# Varying an antibody Fv against the bleomycin resistance protein

The starting design is an antibody Fv, a pair of heavy and light variable domains, modelled against the bleomycin resistance protein from Pseudomonadota. Every structure and binding effect described here is computed rather than measured.

Target sequence: MIDVFPEADTLPLFPSRDFKKTIAFYDKLGFGVDLHVPGPEGYLILVSGPMELHFFPCPDLDPKTSIVGVYIRSDDVDTLFDIISPEFLPGEGIPRYEPPADRPWGMREFYVVDEDGSILKFGQQIE

Starting design: VH: QVQLVQSGAEVKKPGASVKVSCKAFGYLFTYFYIHWVRQAPGQGLEWVGWINADSGETNYAQKFQGRVTMTRDTSISTAYMELSRLRSDDTAVYYCARVKSILGSFDIWGQGTMVTVSS VL: DIQMTQSPSSVSASVGDRVTIACRASESSYGLLNWYQQRPGKAPQLLIYATDFLASGVPSRFSGSGSGTDFTLTINSLQPEDFATYYCQQSSYDGVTFGGGTKLEIK

Backbone model:
């Protein structure tokens, strides 16, 4: 009998058309390689402090059709934005970034869309 | 600016110990590993080991196992490497460098600390 | 553990030359091989990571290539500031290995 969901960690799992390109893209956002197994049954793990992203190979992916993303809660999204420093990206298209802004839903958020169309959303509750 | 600043040069006698410090500036110290790499005069780079600045977990090259201790103090963003039972062939410049991940590259290096072991 | 062999151990070249430095590993890193430049009296600096990506601020005359266990660093149009020693490097879960280095001397 289970009363609550057992303690476990949830990790995002994203597609990647090319692991080396994904490594280079996320390196500019402060991520390093923790696991790299190439090939069609390969796997990639990127880390930045407590952040851990997993990737699987999807060489035929159309980035415009991607529907995957992760929501990342933070106590200070403005500081996190400065650390990540995504402004080298364009403001539209794929890849892109959107700077921190207050949303009608009571969250202050910014976004990064990677080269494969996956979305990283960073949010802080407005108090 | 992101940088690693190491303690000053040391002159030691054989059998002594040395403790080198590496202070981090301009980044979140606990999010990175600190590696130690040494270079004897006129020689190449030799990996000594790493410390996870968050957990304090260490991994030492087999050559140094039992003689090296790596520690850190997160309150002052500083890593330390202590090498005991010094020999003349431990004479080298000792570098600290930061790395984002286990398989990552060494993106920021300290200026180096010369340790001279002579009788 | 992993062994890394660099060749040549030293090379002399003139400004404007094209120079190639080789690195061979005893085990594959699956393309996670890095290159460092060390100028005389200075700490090493990251030059190239993951075989062929330039580190921030590195001039485009530097390039990397390779696959499996065989890698090269190429300097196109050698400049006087490129006088340095170059090291390849790869990591495993058991530790880190550097190549023996290649000293580049400008004629």

Binder residues carry the prefix H: (heavy) or L: (light), and target residues have none. Numbering runs sequentially along each chain, without an antibody numbering scheme.

CDR-H3 lies against a target strand, where H:Leu103 forms a backbone hydrogen bond with Val33, and H:Lys100 makes a salt bridge with Asp27 on a nearby helix. CDR-L2 meets that helix at Lys20 and Ala24, while CDR-L1 rests on Val33, His36 and Pro38. CDR-H1 covers Gly49, Pro50 and Ile83.

Each variant is built on the best design so far, called the parent sequence, and compared with it.

## CDR-L2 at the helix and CDR-H3 at the strand

The predicted verdict on L:T51D is improved binding. In CDR-L2, L:Thr51 only grazes Lys20, whereas aspartate settles against it and forms a salt bridge. L:Asp52 already pairs with this lysine, so the gain plausibly comes from surrounding its positive charge more fully. The mutation is carried forward.

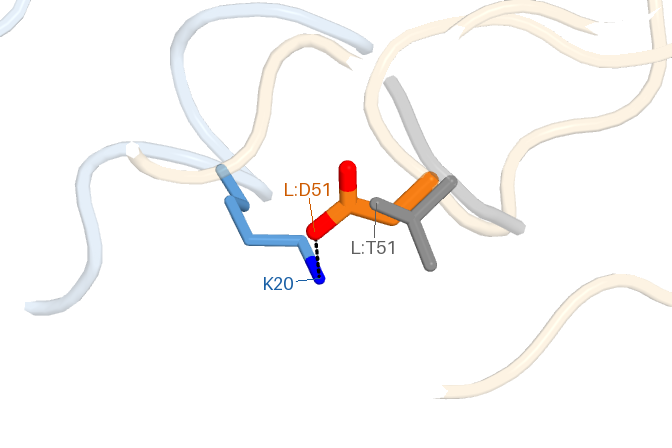
L:T51D beside Lys20, with the old side chain in gray, the new one in orange and the target in blue. Here and below, any dashes link polar atoms that lie close in one sampled model; the discussion ignores those that don't recur across predictions.

H:N52Y and H:S101G, applied together, yield what is modelled as a tighter binder. Position H:52, in CDR-H2, has no stable target contact with either side chain. In CDR-H3, glycine gives up the serine's hydrogen bond to the Val33 backbone and only brushes the target. Its neighbour H:Ile102, however, gains backbone hydrogen bonds to Val33 and Asp34. H:Tyr31 also reaches Ser48, while L:Tyr49 loses its hydrogen bond to Asp27.

Small, flexible glycine may let the loop pair more closely with the strand, though neither mutation is tested alone. Both join the parent sequence.

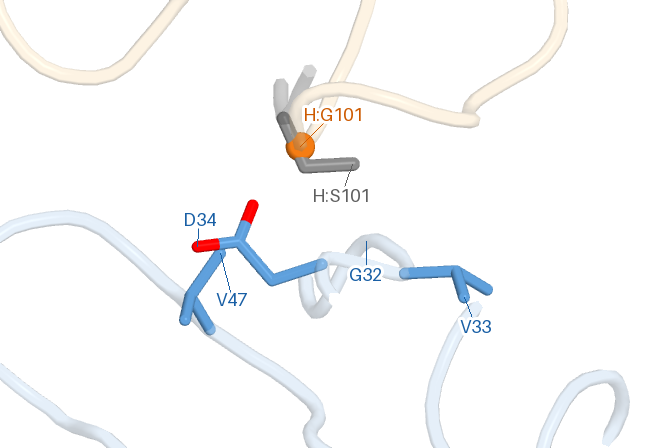
H:S101G with target residues Gly32, Val33, Asp34 and Val47.

The L:F53E variant's predicted affinity stays about level with that of the parent sequence. L:Phe53 lies across Lys20, Lys21 and Ala24 on the helix. Glutamate keeps only the Ala24 contact and forms no salt bridge with either lysine, but L:Tyr49 regains its bond to Asp27. These changes may offset each other, and phenylalanine stays.

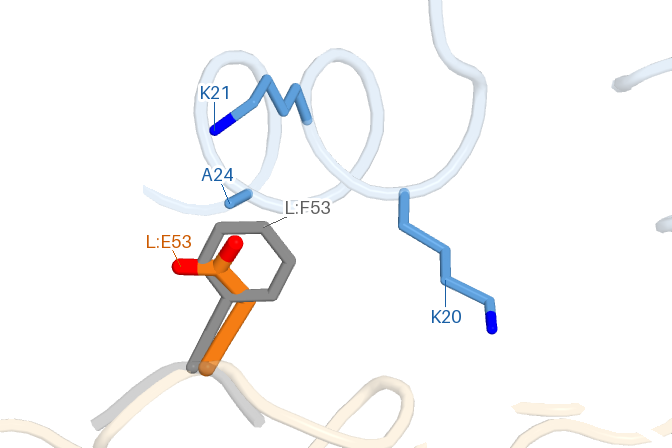
L:F53E beside Lys20, Lys21 and Ala24 of the target helix.

When the binder is modified through H:I102V, its computed affinity holds steady. This CDR-H3 residue bonds to Val33 and Asp34 through its backbone, so the shorter valine can do the same while still resting against Asp34. L:Tyr93 loses its hydrogen bond to the Asp34 backbone at no evident cost. Isoleucine is retained.

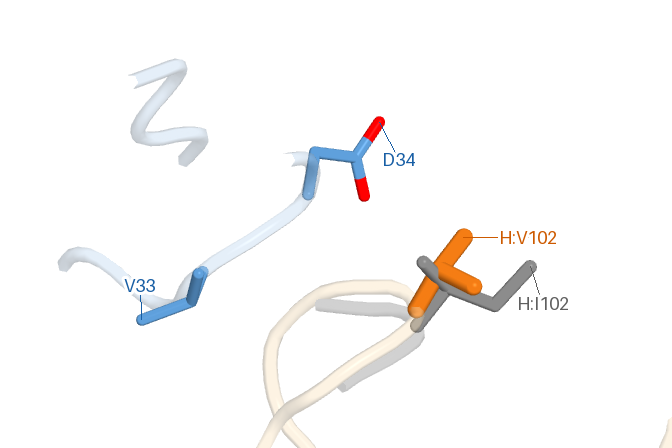
H:I102V with target residues Val33 and Asp34.

## CDR-H3 and the light-chain residues around it

With H:G104A installed, the Fv is expected to prove an inferior binder. This CDR-H3 glycine skims Val33, and alanine makes similarly faint contact with Gly32 and Val33. The contacts do not explain the decline, although a methyl group might restrict the loop while offering no new bond in return. The mutation is dropped.

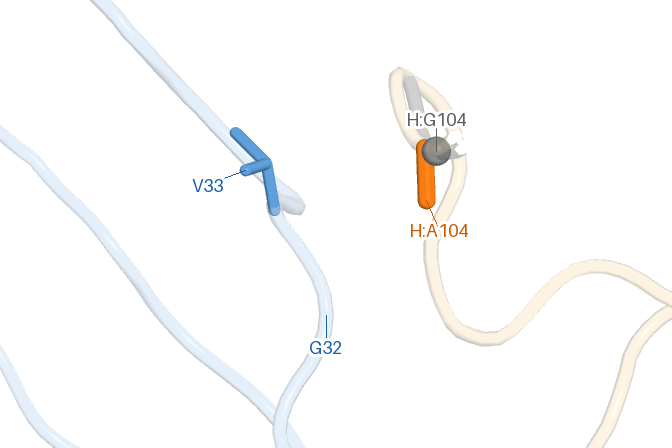
H:G104A next to Gly32 and Val33 of the target.

For H:G101T with L:D52Q, the computed verdict is greatly reduced binding. Threonine presses against Gly32, Val33 and Val47 and bonds to the Val33 backbone, as the starting serine does. Meanwhile H:Ile102 loses its backbone bond to Val33, H:Lys100 its bond to the Asp27 backbone, and H:Tyr31 its contact with Ser48, although L:Tyr49 bonds to Asp27 again. In CDR-L2, neutral glutamine cannot keep the salt bridge with Lys20.

Both strand pairing and charge pairing suffer, so either mutation could be responsible. Neither is kept.

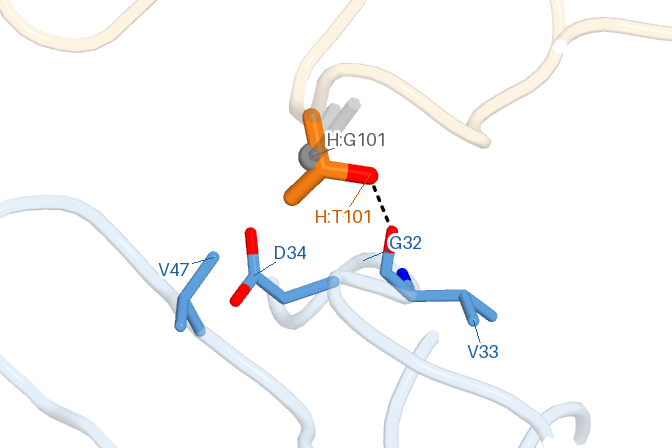
H:G101T among target residues Gly32, Val33, Asp34 and Val47.

Applying H:G104A and L:D32 substitution, written L:L32D, yields a far looser binder in the prediction. In the parent sequence, L:Leu32 of CDR-L1 nestles against Ile23 and His36. The variant cannot be placed reliably on the target, so its contacts are unknown. Alanine at H:104 is already unfavourable alone, and a charge in the leucine's partly hydrophobic site probably adds a penalty. The parent sequence stands.

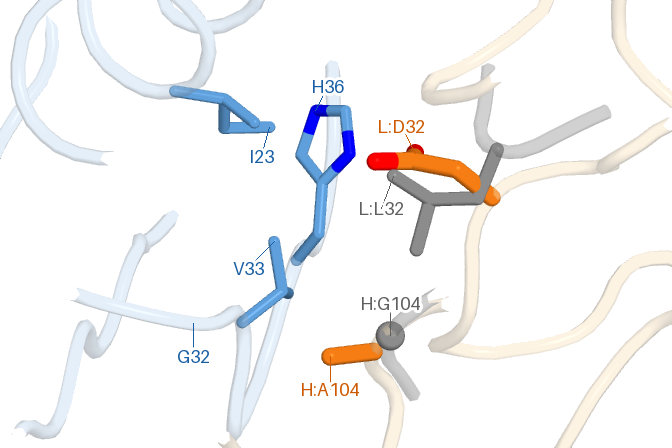
L:L32D and H:G104A with target residues Ile23, Gly32, Val33 and His36.

The modelled affinity of the variant carrying H:G101R and L:F53L sinks below that of the parent sequence. Arginine stretches over Gly32, Val33 and Val47 and forms a salt bridge with Asp34, while leucine at L:53 keeps only Ala24. The bond from L:Tyr49 to Asp27 returns, but H:Tyr31 leaves Ser48, H:Lys100 leaves Phe31, and H:Ile102 again loses its backbone bond to Val33.

Serine, threonine and arginine at H:101 all coincide with the absence of that backbone bond, which suggests that a side chain here interferes with strand pairing. Both mutations are set aside.

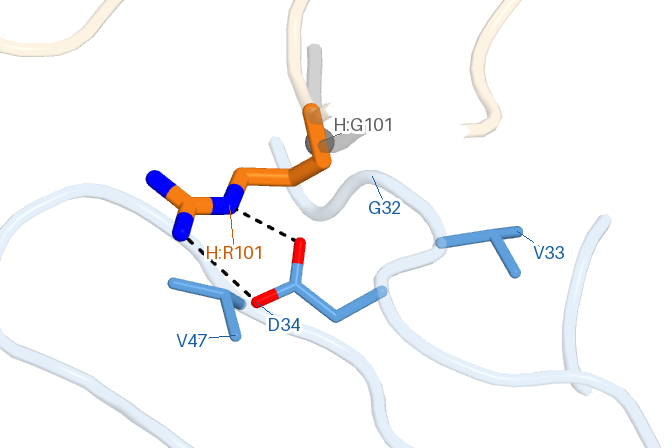
H:G101R with Gly32, Val33, Asp34 and Val47 of the target.

Modified through H:G104S, the binder rises in predicted affinity. Serine makes a hydrogen bond to the Val33 backbone, where glycine offers only a glancing contact. L:Tyr49 recovers its bond to Asp27, while H:Lys100 loses its bond to the Asp27 backbone and L:Tyr93 moves off Leu35. Serine differs from alanine by just a hydroxyl, so their opposite outcomes point to the value of that polar group. H:Ser104 enters the parent sequence.

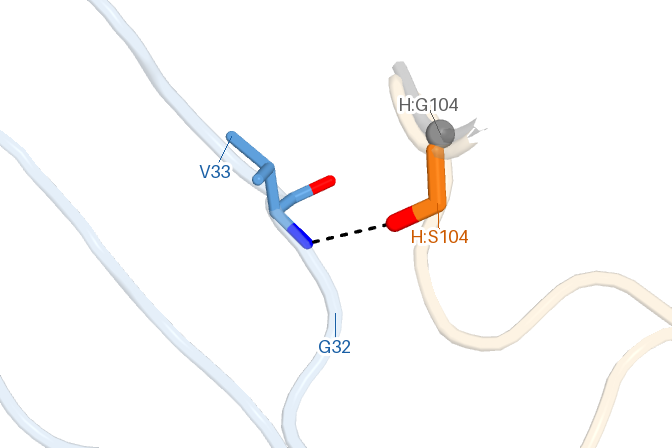
H:G104S beside target residues Gly32 and Val33.

With H:K100Y and H:I102P installed in CDR-H3, the Fv is predicted to be a far inferior binder. Tyrosine still covers Gly30, Phe31 and Gly32, but lacks the charge for a salt bridge with Asp27. Proline still touches Asp34, but the backbone bonds to Val33 and Asp34 disappear, consistent with its having no amide hydrogen to donate. Packing alone seems insufficient here, though the two losses cannot be weighed separately. Neither mutation is kept.

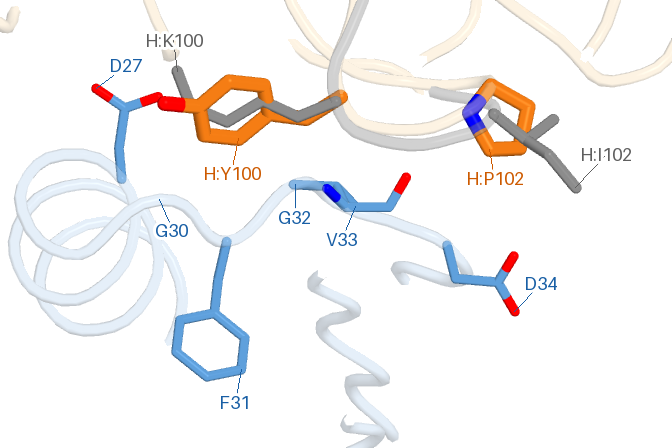
H:K100Y and H:I102P with target Asp27 and the stretch from Gly30 to Asp34.

## The light-chain loops

The predicted verdict on L:L32W with L:F53W is sharply reduced binding. In the parent sequence, L:Leu32 fits against Ile23, Val33 and His36, and L:Phe53 covers Lys20, Lys21 and Ala24. No dependable bound arrangement emerges for the variant. The tryptophans may be too bulky, but there are no contacts to confirm this, and both are discarded.

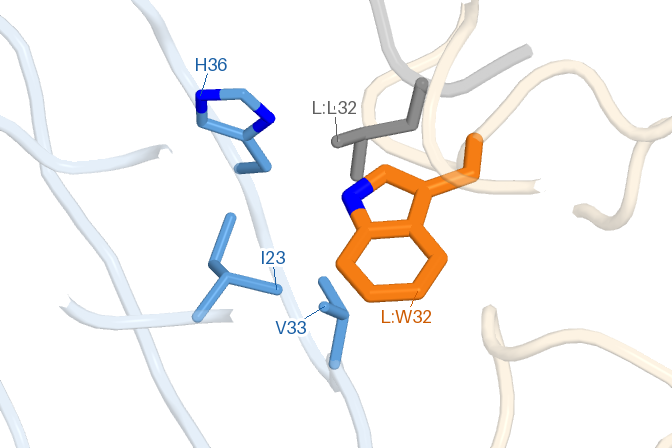
L:L32W with target residues Ile23, Val33 and His36.

L:Y93L, applied to the parent sequence, yields a binder computed to be roughly equivalent. The CDR-L3 tyrosine hydrogen-bonds to the Asp34 backbone, whereas leucine scarcely reaches that residue. As in the H:I102V variant, this bond appears dispensable. Tyrosine remains.

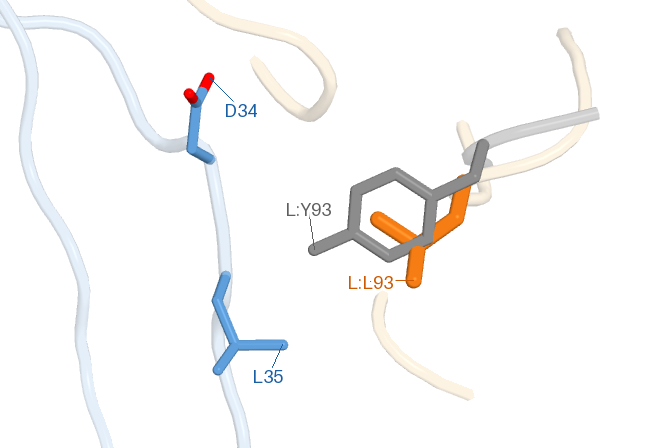
L:Y93L near Asp34 and Leu35 of the target.

## CDR-H2 and the loops facing the strand and helix

The variant combining H:Y52N and L:S92D is expected to sink below the parent sequence in affinity. H:Tyr52 only brushes Gly49, and the restored asparagine has no lasting target contact. Neither does L:92 in CDR-L3, as serine or aspartate. Elsewhere, H:Tyr31 loses Ser48 and L:Tyr93 loses its bond to Asp34. Direct contacts explain little, so the effect may come through loop shape or charge. The pair is not adopted.

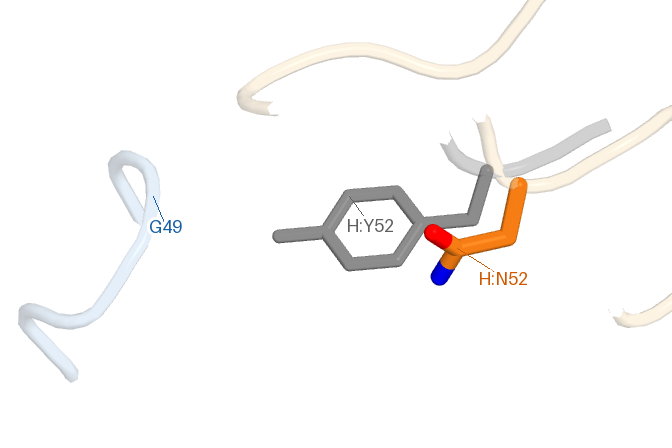
H:Y52N near target residue Gly49.

When the binder is modified through H:S104D and L:F53I, its modelled affinity falls. Aspartate keeps a hydrogen bond to the Val33 backbone and leans on Gly32. Isoleucine holds Ala24 but releases Lys20 and Lys21, and H:Tyr31 loses Ser48. Since L:F53E sheds the same helix contacts without a clear penalty, a charge at H:104 is a reasonable suspect, although this variant does not isolate it. The parent sequence is unchanged.

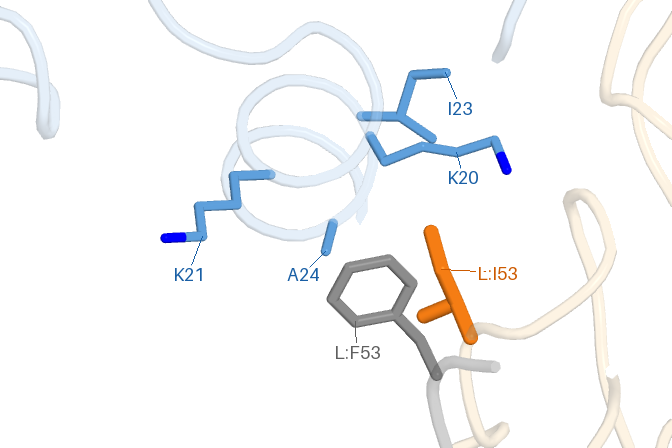
L:F53I with Lys20, Lys21, Ile23 and Ala24 of the target helix.

With H:Y52N and H:I102A installed, the Fv is predicted to prove an inferior binder. Alanine preserves the backbone bonds to Val33 and Asp34 and still sits against Asp34. Asparagine gives up the faint Gly49 contact, and once more H:Tyr31 loses Ser48 and L:Tyr93 its bond to Asp34. Both variants containing H:Y52N share these losses, hinting that the tyrosine supports neighbouring loops, but each carries another mutation. Neither change is kept.

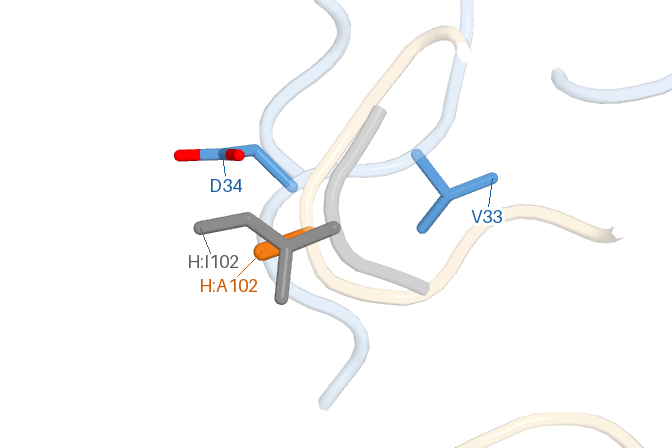
H:I102A alongside target residues Val33 and Asp34.

## What the target wants from a binder

The best design overall carries L:T51D, H:N52Y, H:S101G and H:G104S. It is predicted to bind far better than the starting design, and its interface is modelled with confidence.

Final design: VH: QVQLVQSGAEVKKPGASVKVSCKAFGYLFTYFYIHWVRQAPGQGLEWVGWIYADSGETNYAQKFQGRVTMTRDTSISTAYMELSRLRSDDTAVYYCARVKGILSSFDIWGQGTMVTVSS VL: DIQMTQSPSSVSASVGDRVTIACRASESSYGLLNWYQQRPGKAPQLLIYADDFLASGVPSRFSGSGSGTDFTLTINSLQPEDFATYYCQQSSYDGVTFGGGTKLEIK

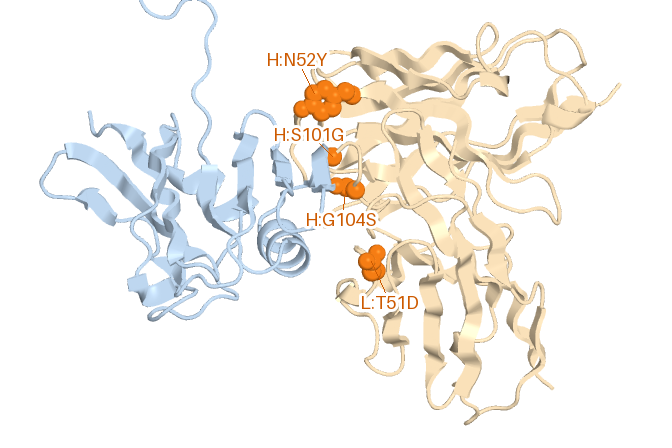
The whole final complex, with the target in pale blue, the binder in pale orange and side chains that differ from the start as orange spheres.

Along the strand at Val33 and Asp34, the predictions favour backbone pairing through H:Ile102 and H:Leu103, with valine equally acceptable at H:102. That pairing is fullest with glycine at H:101, and is best complemented by a small, neutral hydrogen-bonding side chain, serine, at H:104.

On the helix, they favour complementary charges: aspartates at L:51 and L:52 for Lys20, and lysine at H:100 for Asp27. Around these, the preferred design has a medium-sized hydrophobic residue at L:32, H:Tyr31 against Ser48 to Pro50, and tyrosine at H:52, whose role is probably indirect. There is more latitude at L:53, which accepts glutamate, and at L:93, which accepts leucine.

The predictions argue directly against alanine at H:104. With the caution that the evidence comes from paired mutations, they also favour avoiding larger residues at H:101, proline at H:102, aspartate at H:104, charge or extra bulk at L:32, and removal of the salt bridges to Lys20 and Asp27.